A binder to the polymerase/histidinol phosphatase N-terminal domain-containing protein of Eubacteriales faces a surface where greasy side chains lie among charged ones. It has to shield the former from water without stranding the latter or spoiling its own fold. All structures and binding effects described here came from computation, not measurement.

Target sequence: MYKRLELHNHTNESDASCTCRELTELMADDQVDAFALTDHNTISGHKKIQAILEETHLPISFIPGMEYTTYYGHILCLNLKEYVPWENINKHKPELLFLAARAKGALVGIAHPFSYGWPFARVAGL

Starting 64-residue minibinder: QFVYMVMRVRVGDGRWQTLELIVEKEDVENFRELIINALKKAYGDDDEEFLKKIKIEIEAYELN

Backbone model:
Amino acid sequence: MYKRLELHNHTNESDASCTCRELTELMADDQVDAFALTDHNTISGHKKIQAILEETHLPISFIPGMEYTTYYGHILCLNLKEYVPWENINKHKPELLFLAARAKGALVGIAHPFSYGWPFARVAGL
Amino acid sequence: QFVYMVMRVRVGDGRWQTLELIVEKEDVENFRELIINALKKAYGDDDEEFLKKIKIEIEAYELN
């Protein structure tokens, strides 16, 4: 039996076409054991996913997250429970975003740092 | 301090799934614990035999 984690997913709360319900049903159909919702710059889908899982009793763990779009690439936040108002953070100082998201309890990372020449990898001298 | 983390995860003989992030060095083990806890919750199982089926391989490369 295959066990799966899906830690980078989007819905129509941001830039994908599926709803939170459709995403949750796809995860169940694919026998995904845990997934994160990481829509761009919003946490509006978190309560929707939680309500769907409570309603359906699906044995899937939900990890609340978000993906921030910055000048240096995308910053992935996992286990993020509160919105971080990224529009108020200096986009040239990504360390401030790391601090703000960590203060909300999230684990923070730069997503896909070497794919397609992301600026963060270039700035970090890689 | 930042590291380039490559984390590979599977349960039993399942497929490897990969997470590649630049993270704070001190958070590498916190990412591991996040994954383990999510799997425990999904399976409803935290006994020693189940935990042995979780395989996590981490490579971390210092930046600079």

Each step edited the parent, meaning the best design so far. Residues belong to the binder unless assigned to the target.

## Step 1

V11→A + V23→A trimmed valines in the first and second strands. The starting design had no reliable placement on the target, so neither had assignable contacts. The ranking was essentially unchanged, the placement remained uncertain, and the parent was kept.

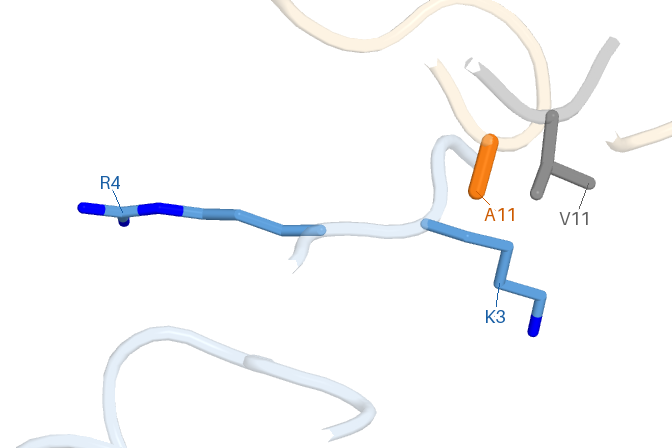
V11→A near target K3 and R4, with the old side chain in gray, the new one in orange and target residues in blue. Each close-up shows one of several predicted models, with close polar atoms joined by dashes; a bond that most other predictions lack is treated as absent in the text.

## Step 2

F2→A + I22→L + F31→M altered the first strand, second strand and first helix, again without known contacts. The variant ranked lower and was dropped. It too lacked a dependable pose, leaving no structural explanation.

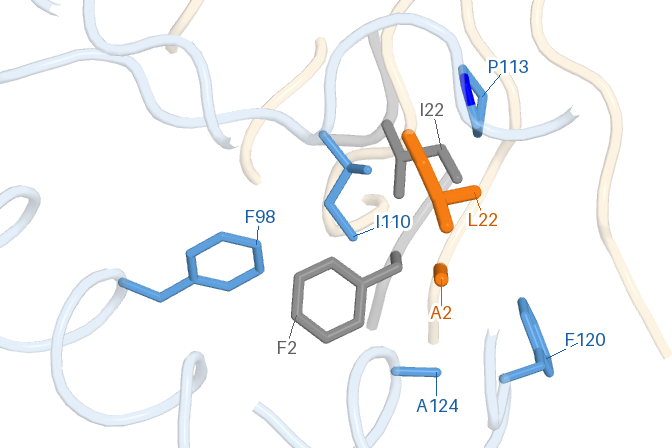
I22→L and F2→A with target F98, I110, P113, F120 and A124.

## Step 3

R15→I + Q17→F + L21→F added hydrophobic bulk to a loop and the second strand of the still unplaced parent. Computed binding went down, and the edits were discarded. The extra greasy surface produced no settled binding mode.

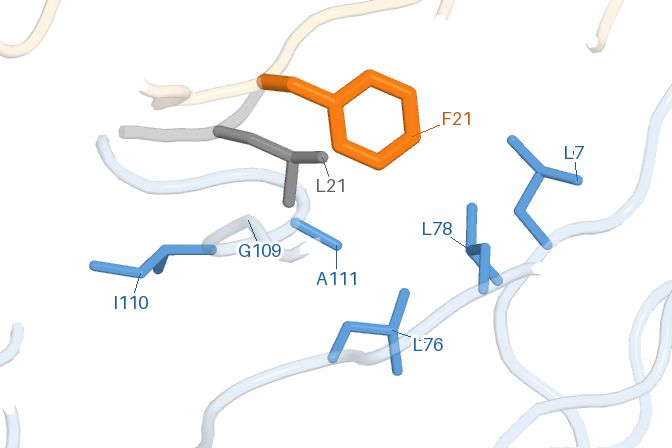
L21→F with target L7, L76, L78 and G109 to A111.

## Step 4

F2→L exchanged a first-strand aromatic ring, whose contacts were unknown, for a branched aliphatic chain. The variant ranked far higher and became the parent. A credible pose emerged, with L2 against target A124 and L126. Leucine may fit this hydrophobic end of the target better than a rigid ring does, and the gain belongs to this edit alone.

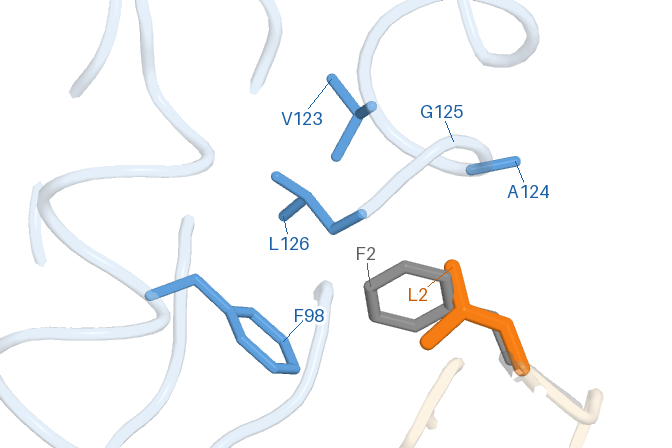
F2→L with target F98 and V123 to L126.

## Step 5

Q17→T + E20→R changed the second strand, where Q17 grazed target L5 and E6, and E20 grazed target I110, H112 and P113. The pair was expected to help and was retained. T17 rested against target L5 and hydrogen-bonded to its backbone, while R20 only brushed target I110 and A111. V11 and Y43 lost contact with target K3. Threonine suits strands and combines a hydroxyl with a methyl, making it the likelier contributor, although it was not tested alone.

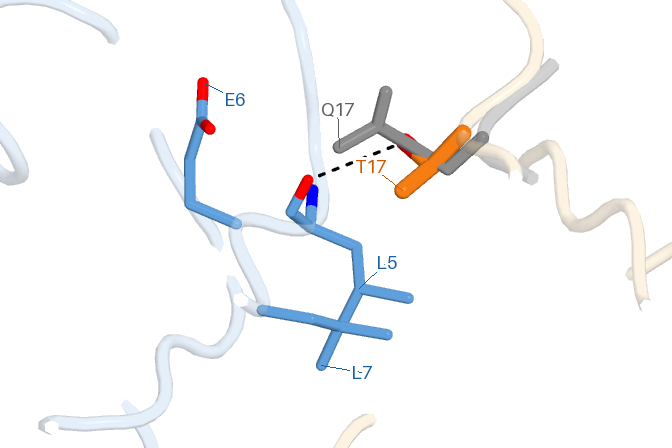
Q17→T with target L5, E6 and L7.

## Step 6

E26→Q + L39→Y + F50→W altered both helices. E26 formed a salt bridge with target R102, L39 lay against target D33, and F50 skimmed that same aspartate. Computed binding fell sharply, so the parent stood. Q26 lost the salt bridge, Y39 moved to target K3 and L5, and W50 also met target K3. Contacts of F31, I35 and L63 with target L78, L7 and F120, respectively, disappeared. The larger rings may have unseated the binder, but their effect cannot be separated from the lost charge.

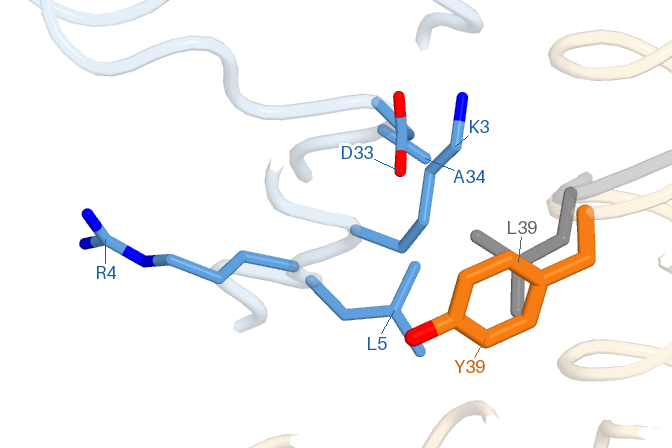
L39→Y with target K3, R4, L5, D33 and A34.

## Step 7

In L21→I + F31→W + A42→K, the original leucine contacted target L76, G109 and A111, the phenylalanine target L78, L107 and V108, and the alanine target D33. By the model, the variant was much less likely to bind, and it was rejected. No trustworthy pose remained. Altered branching at 21 or added bulk at 31 and 42 could each have disturbed a close fit.

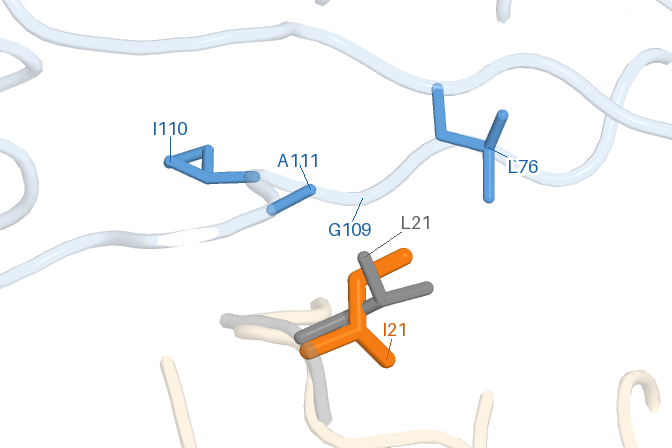
L21→I with target L76, G109, I110 and A111.

## Step 8

Y4→L + R15→S + F31→I replaced a tyrosine lying on target P113 and F114, an arginine touching target M1, and the phenylalanine on target L78, L107 and V108. The result was far inferior by the score and was set aside. Its placement became uncertain, perhaps because smaller side chains could not cover what the aromatic rings had.

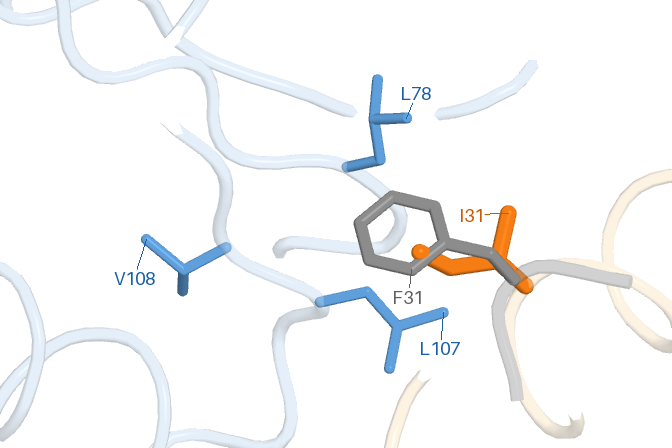
F31→I with target L78, L107 and V108.

## Step 9

L21→K + I22→R + A38→L involved L21, on target L76, G109 and A111, and I22, which touched target I110 and P113 and shared a backbone hydrogen bond with the former. A38 met target I63 and bonded through its backbone to target S61. The variant ranked far lower and was not kept. The model could no longer place it reliably. Burying charges against nonpolar strand residues is a plausible cause, as is crowding at 38.

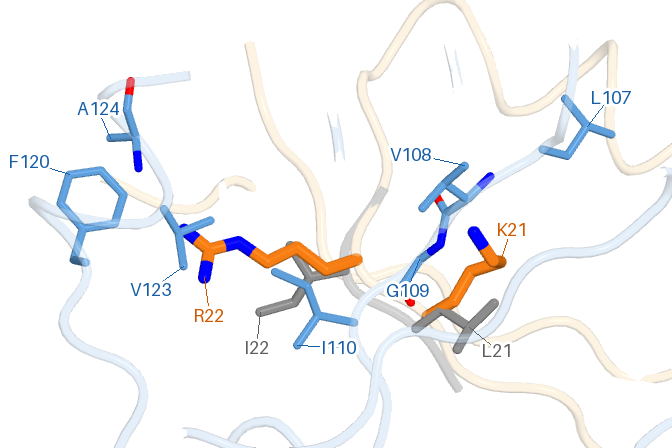
I22→R and L21→K, overlaid on the parent's pose, with target L107 to I110, F120, V123 and A124.

## Step 10

R15→P + E24→I + L39→F changed residues touching, in turn, target M1, target F98 and R102, and target D33. Computed binding went up, and all were carried forward. P15 met target Y2, I24 kept the glutamate's partners, and F39 reached target R4 as well as D33. The gain came despite losing the E26 salt bridge to target R102 and the D27 contact with target L107. Isoleucine probably suits the ring of target F98 better than a carboxylate does, and proline may stiffen the loop, but this step did not separate the contributions.

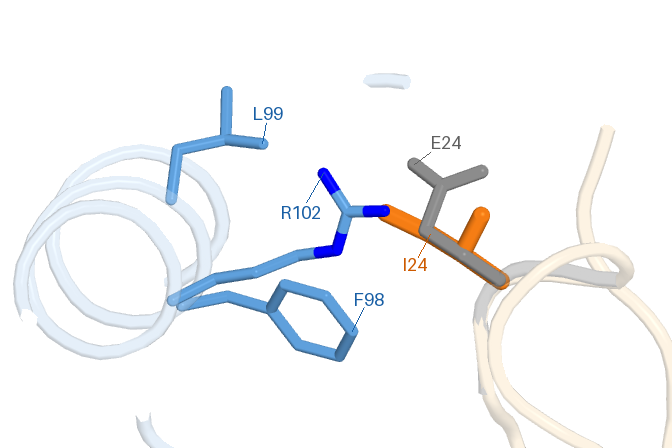
E24→I with target F98, L99 and R102.

## Step 11

I22→L + L34→I + F39→R combined isomer swaps with a new charge. I22 lay on target I110 and P113, L34 on target I63, L78, N79 and L107, and F39 on target R4 and D33. The set was expected to hurt badly and was abandoned. L22 preserved the contacts and backbone bond, whereas I34 no longer reached target L78. R39 gained a salt bridge to target D33 and a hydrogen bond to the target K3 backbone. These polar links, which compete with water, apparently did not make up for the altered packing.

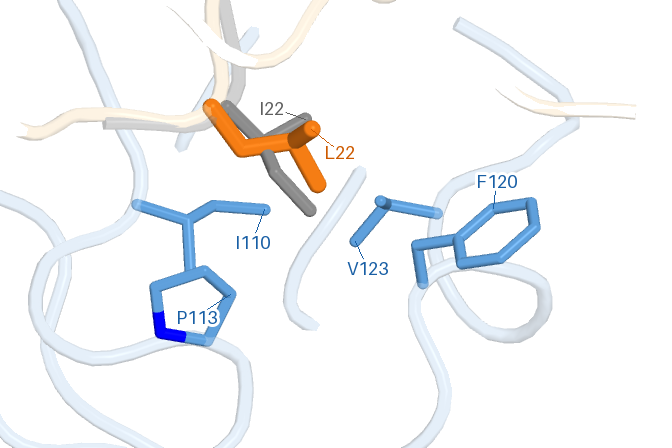
I22→L with target I110, P113, F120 and V123.

## Step 12

V11→I + F39→H enlarged a valine that just reached target R4 and made the ring on target R4 and D33 polar. The parent remained superior by the score. I11 touched target K3, and H39 contacted target L5 and hydrogen-bonded to target D33. However, L19 and I35 both lost target L7, which may have cost more than the new bond supplied.

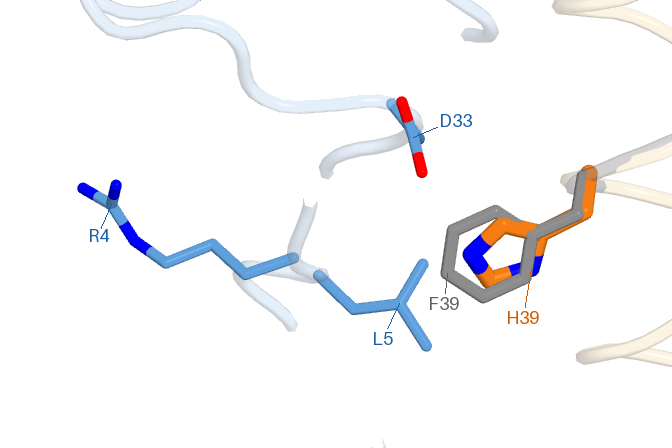
F39→H with target R4, L5 and D33.

## Step 13

L19→M + V23→N + I24→F altered the second strand. L19 touched target L7, V23 lightly met target V108 and G109, and I24 lay on target F98 and R102. Computed binding dropped steeply, and the edits were discarded. M19 additionally reached target L76 and L78, F24 added target L99, and N23 made only glancing contacts. The E26 salt bridge returned, while A42 left target D33. These mostly broader contacts do not explain the loss, though asparagine's weak preference for strands might.

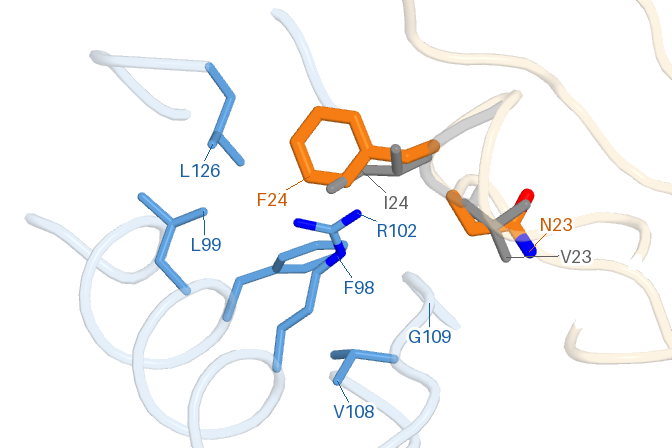
I24→F and V23→N with target F98, L99, R102, V108, G109 and L126.

## Step 14

F31→L + A38→F + F39→I redistributed bulk along the first helix, where F31 met target L107, A38 target S61 and I63, and F39 target R4 and D33. This variant ranked far below the parent, which was kept. Its position on the target was unresolved. A ring at 38 might have obstructed the helix's close approach, although rings were also removed at 31 and 39.

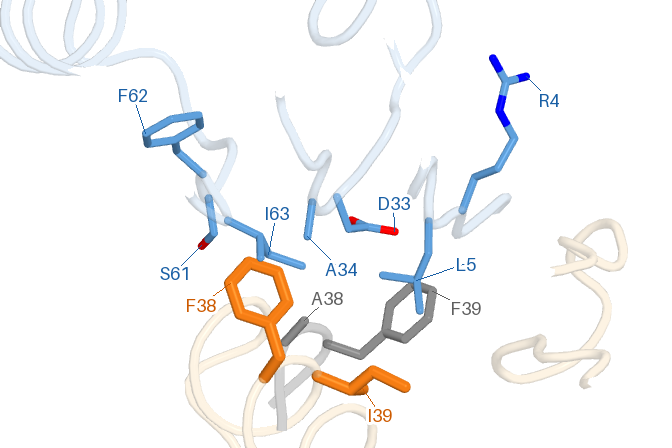
A38→F and F39→I with target R4, L5, D33, A34 and S61 to I63.

## Step 15

T17→M + N30→V + F39→N replaced the threonine bonded to the target L5 backbone, an asparagine against target L107, and the ring on target R4 and D33. The model judged binding much less likely, and the parent was unchanged. No dependable pose was found. Loss of the hydroxyl, loss of the ring and valine's poor fit to helices are all possible reasons.

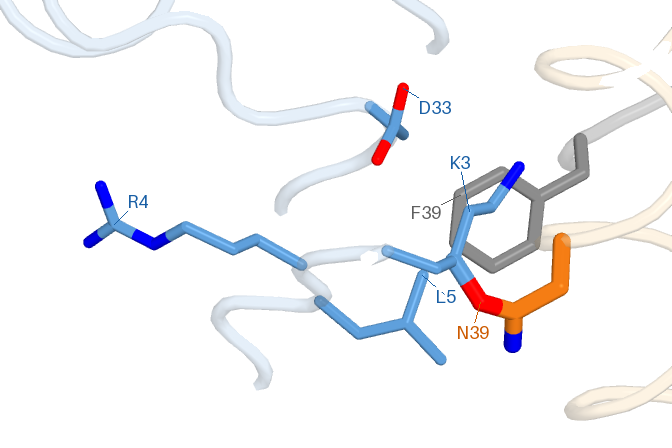
F39→N with target K3, R4, L5 and D33.

## Step 16

L34→R + I35→F + F50→I changed the leucine on target I63, L78, N79 and L107, the isoleucine on target L5 and L7, and a phenylalanine at the fringe of target D33. The variant proved far inferior by the score and was dropped. The binder shifted, losing the hydrogen bonds from T17 and A38. R34 bonded to the target A106 backbone but kept only target L107 of its former partners. F35 added target L107, and I50 made no lasting contact. A charge in this largely hydrophobic patch, beside a bulkier neighbour, probably displaced the helix.

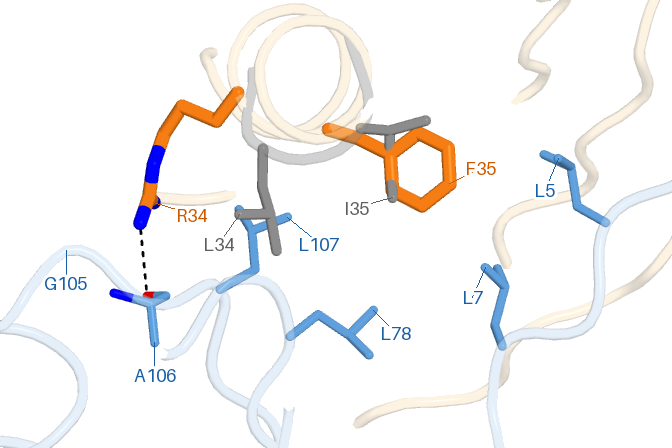
L34→R and I35→F, with the parent overlaid on the variant's pose, near target L5, L7, L78 and G105 to L107.

## Step 17

I35→L + A38→F + F39→Q addressed the helix face contacting target L5 and L7, target S61 and I63, and target R4 and D33, respectively. Computed binding went down markedly, and none was adopted. L35 kept its partners, F38 spread across target S61 to P64, and Q39 touched target L5 and hydrogen-bonded to target D33. L34 lost target I63, suggesting that the new ring intruded on its neighbour's site, though the ring lost at 39 may also have mattered.

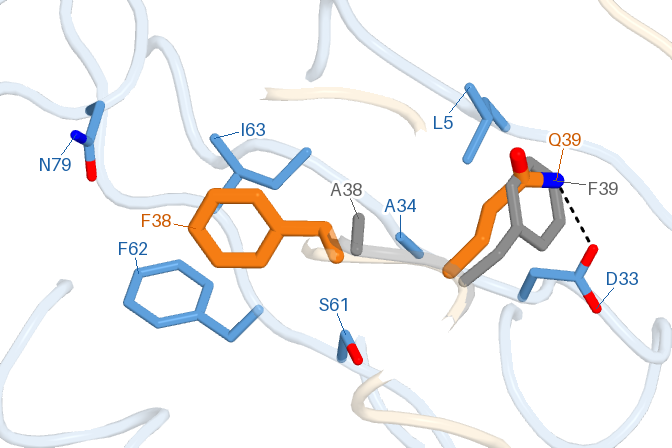
A38→F and F39→Q with target L5, D33, A34, S61 to I63 and N79.

## Step 18

Q1→G + V6→T + K55→N changed the N-terminus and the first and third strands, at residues with no persistent target contact. The variant ranked higher and became the parent. G1 brushed target L126, while T6 and N55 stayed clear of the interface. The contacts offer little explanation, and the effect may have been on the binder's own conformation.

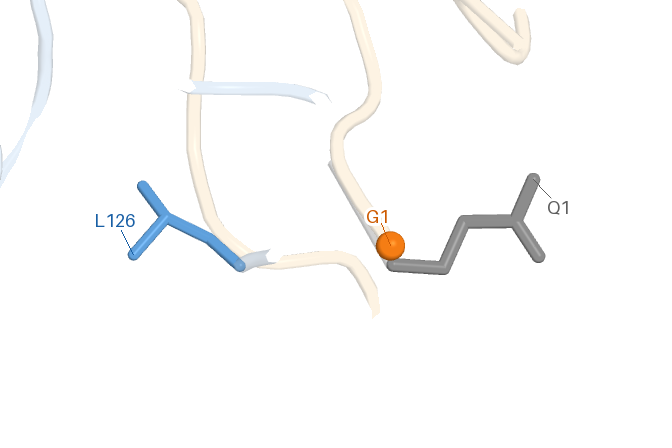
Q1→G with target L126.

## Step 19

F39→L restored the starting residue where the parent's ring lay against target D33. The reversion was expected to hurt and was not retained. L39 touched target L5 and D33. Nearby, V11 traded target R4 for K3, Y43 gained target K3, and P15 lost target M1 and K3. This isolated edit favored phenylalanine over leucine, perhaps because its broad face better positions the target's N-terminal segment.

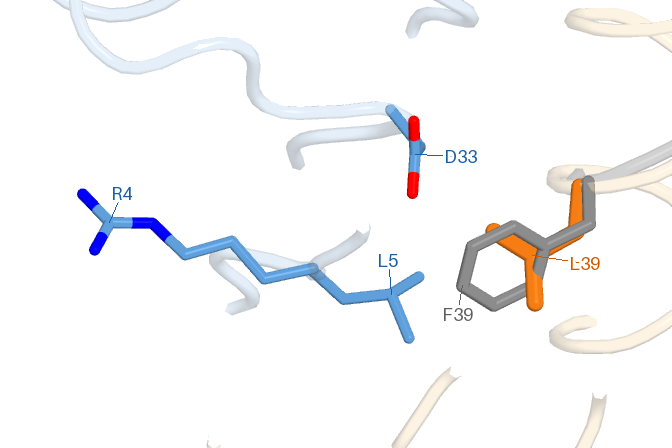
F39→L with target R4, L5 and D33.

## What the predictions favor

The best design came from step 18. It ranked far above the start, had a confidently predicted interface, and carried Q1→G + F2→L + V6→T + R15→P + Q17→T + E20→R + E24→I + L39→F + K55→N.

Final sequence: GLVYMTMRVRVGDGPWTTLRLIVIKEDVENFRELIINAFKKAYGDDDEEFLKKINIEIEAYELN

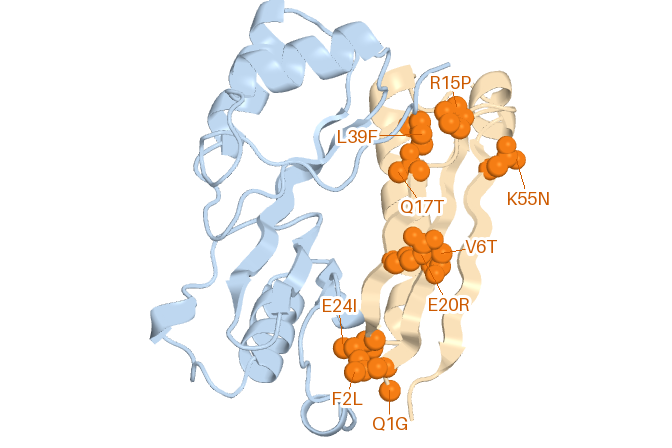
The final complex, with the target in pale blue, the binder in pale orange and side chains differing from the start as orange spheres.

The predictions favor a largely hydrophobic strand and helix laid against the target's strands. On the strand, I22 pairs with the target I110 backbone, L21 covers target L76, G109 and A111, L19 meets target L7, and I24 meets target F98. T17 offers a small polar side chain to the target L5 backbone. On the helix, F31, L34 and I35 supply nonpolar surface for target L107, I63, L78, L5 and L7, while small A38 sits close to target S61. Y4 covers target F114, and polar links include D27 to target R102 and Y43 to target R4 and D33.

Only two preferences were isolated: leucine over phenylalanine at 2, beside target V123 and L126, and phenylalanine over leucine at 39, beside target D33. The grouped edits argue more tentatively against charges at 21, 22 and 34, bulk at 38, replacing F31, and polar residues at 39, even those that bond to target D33. Extra contacts alone did not reliably improve predicted binding.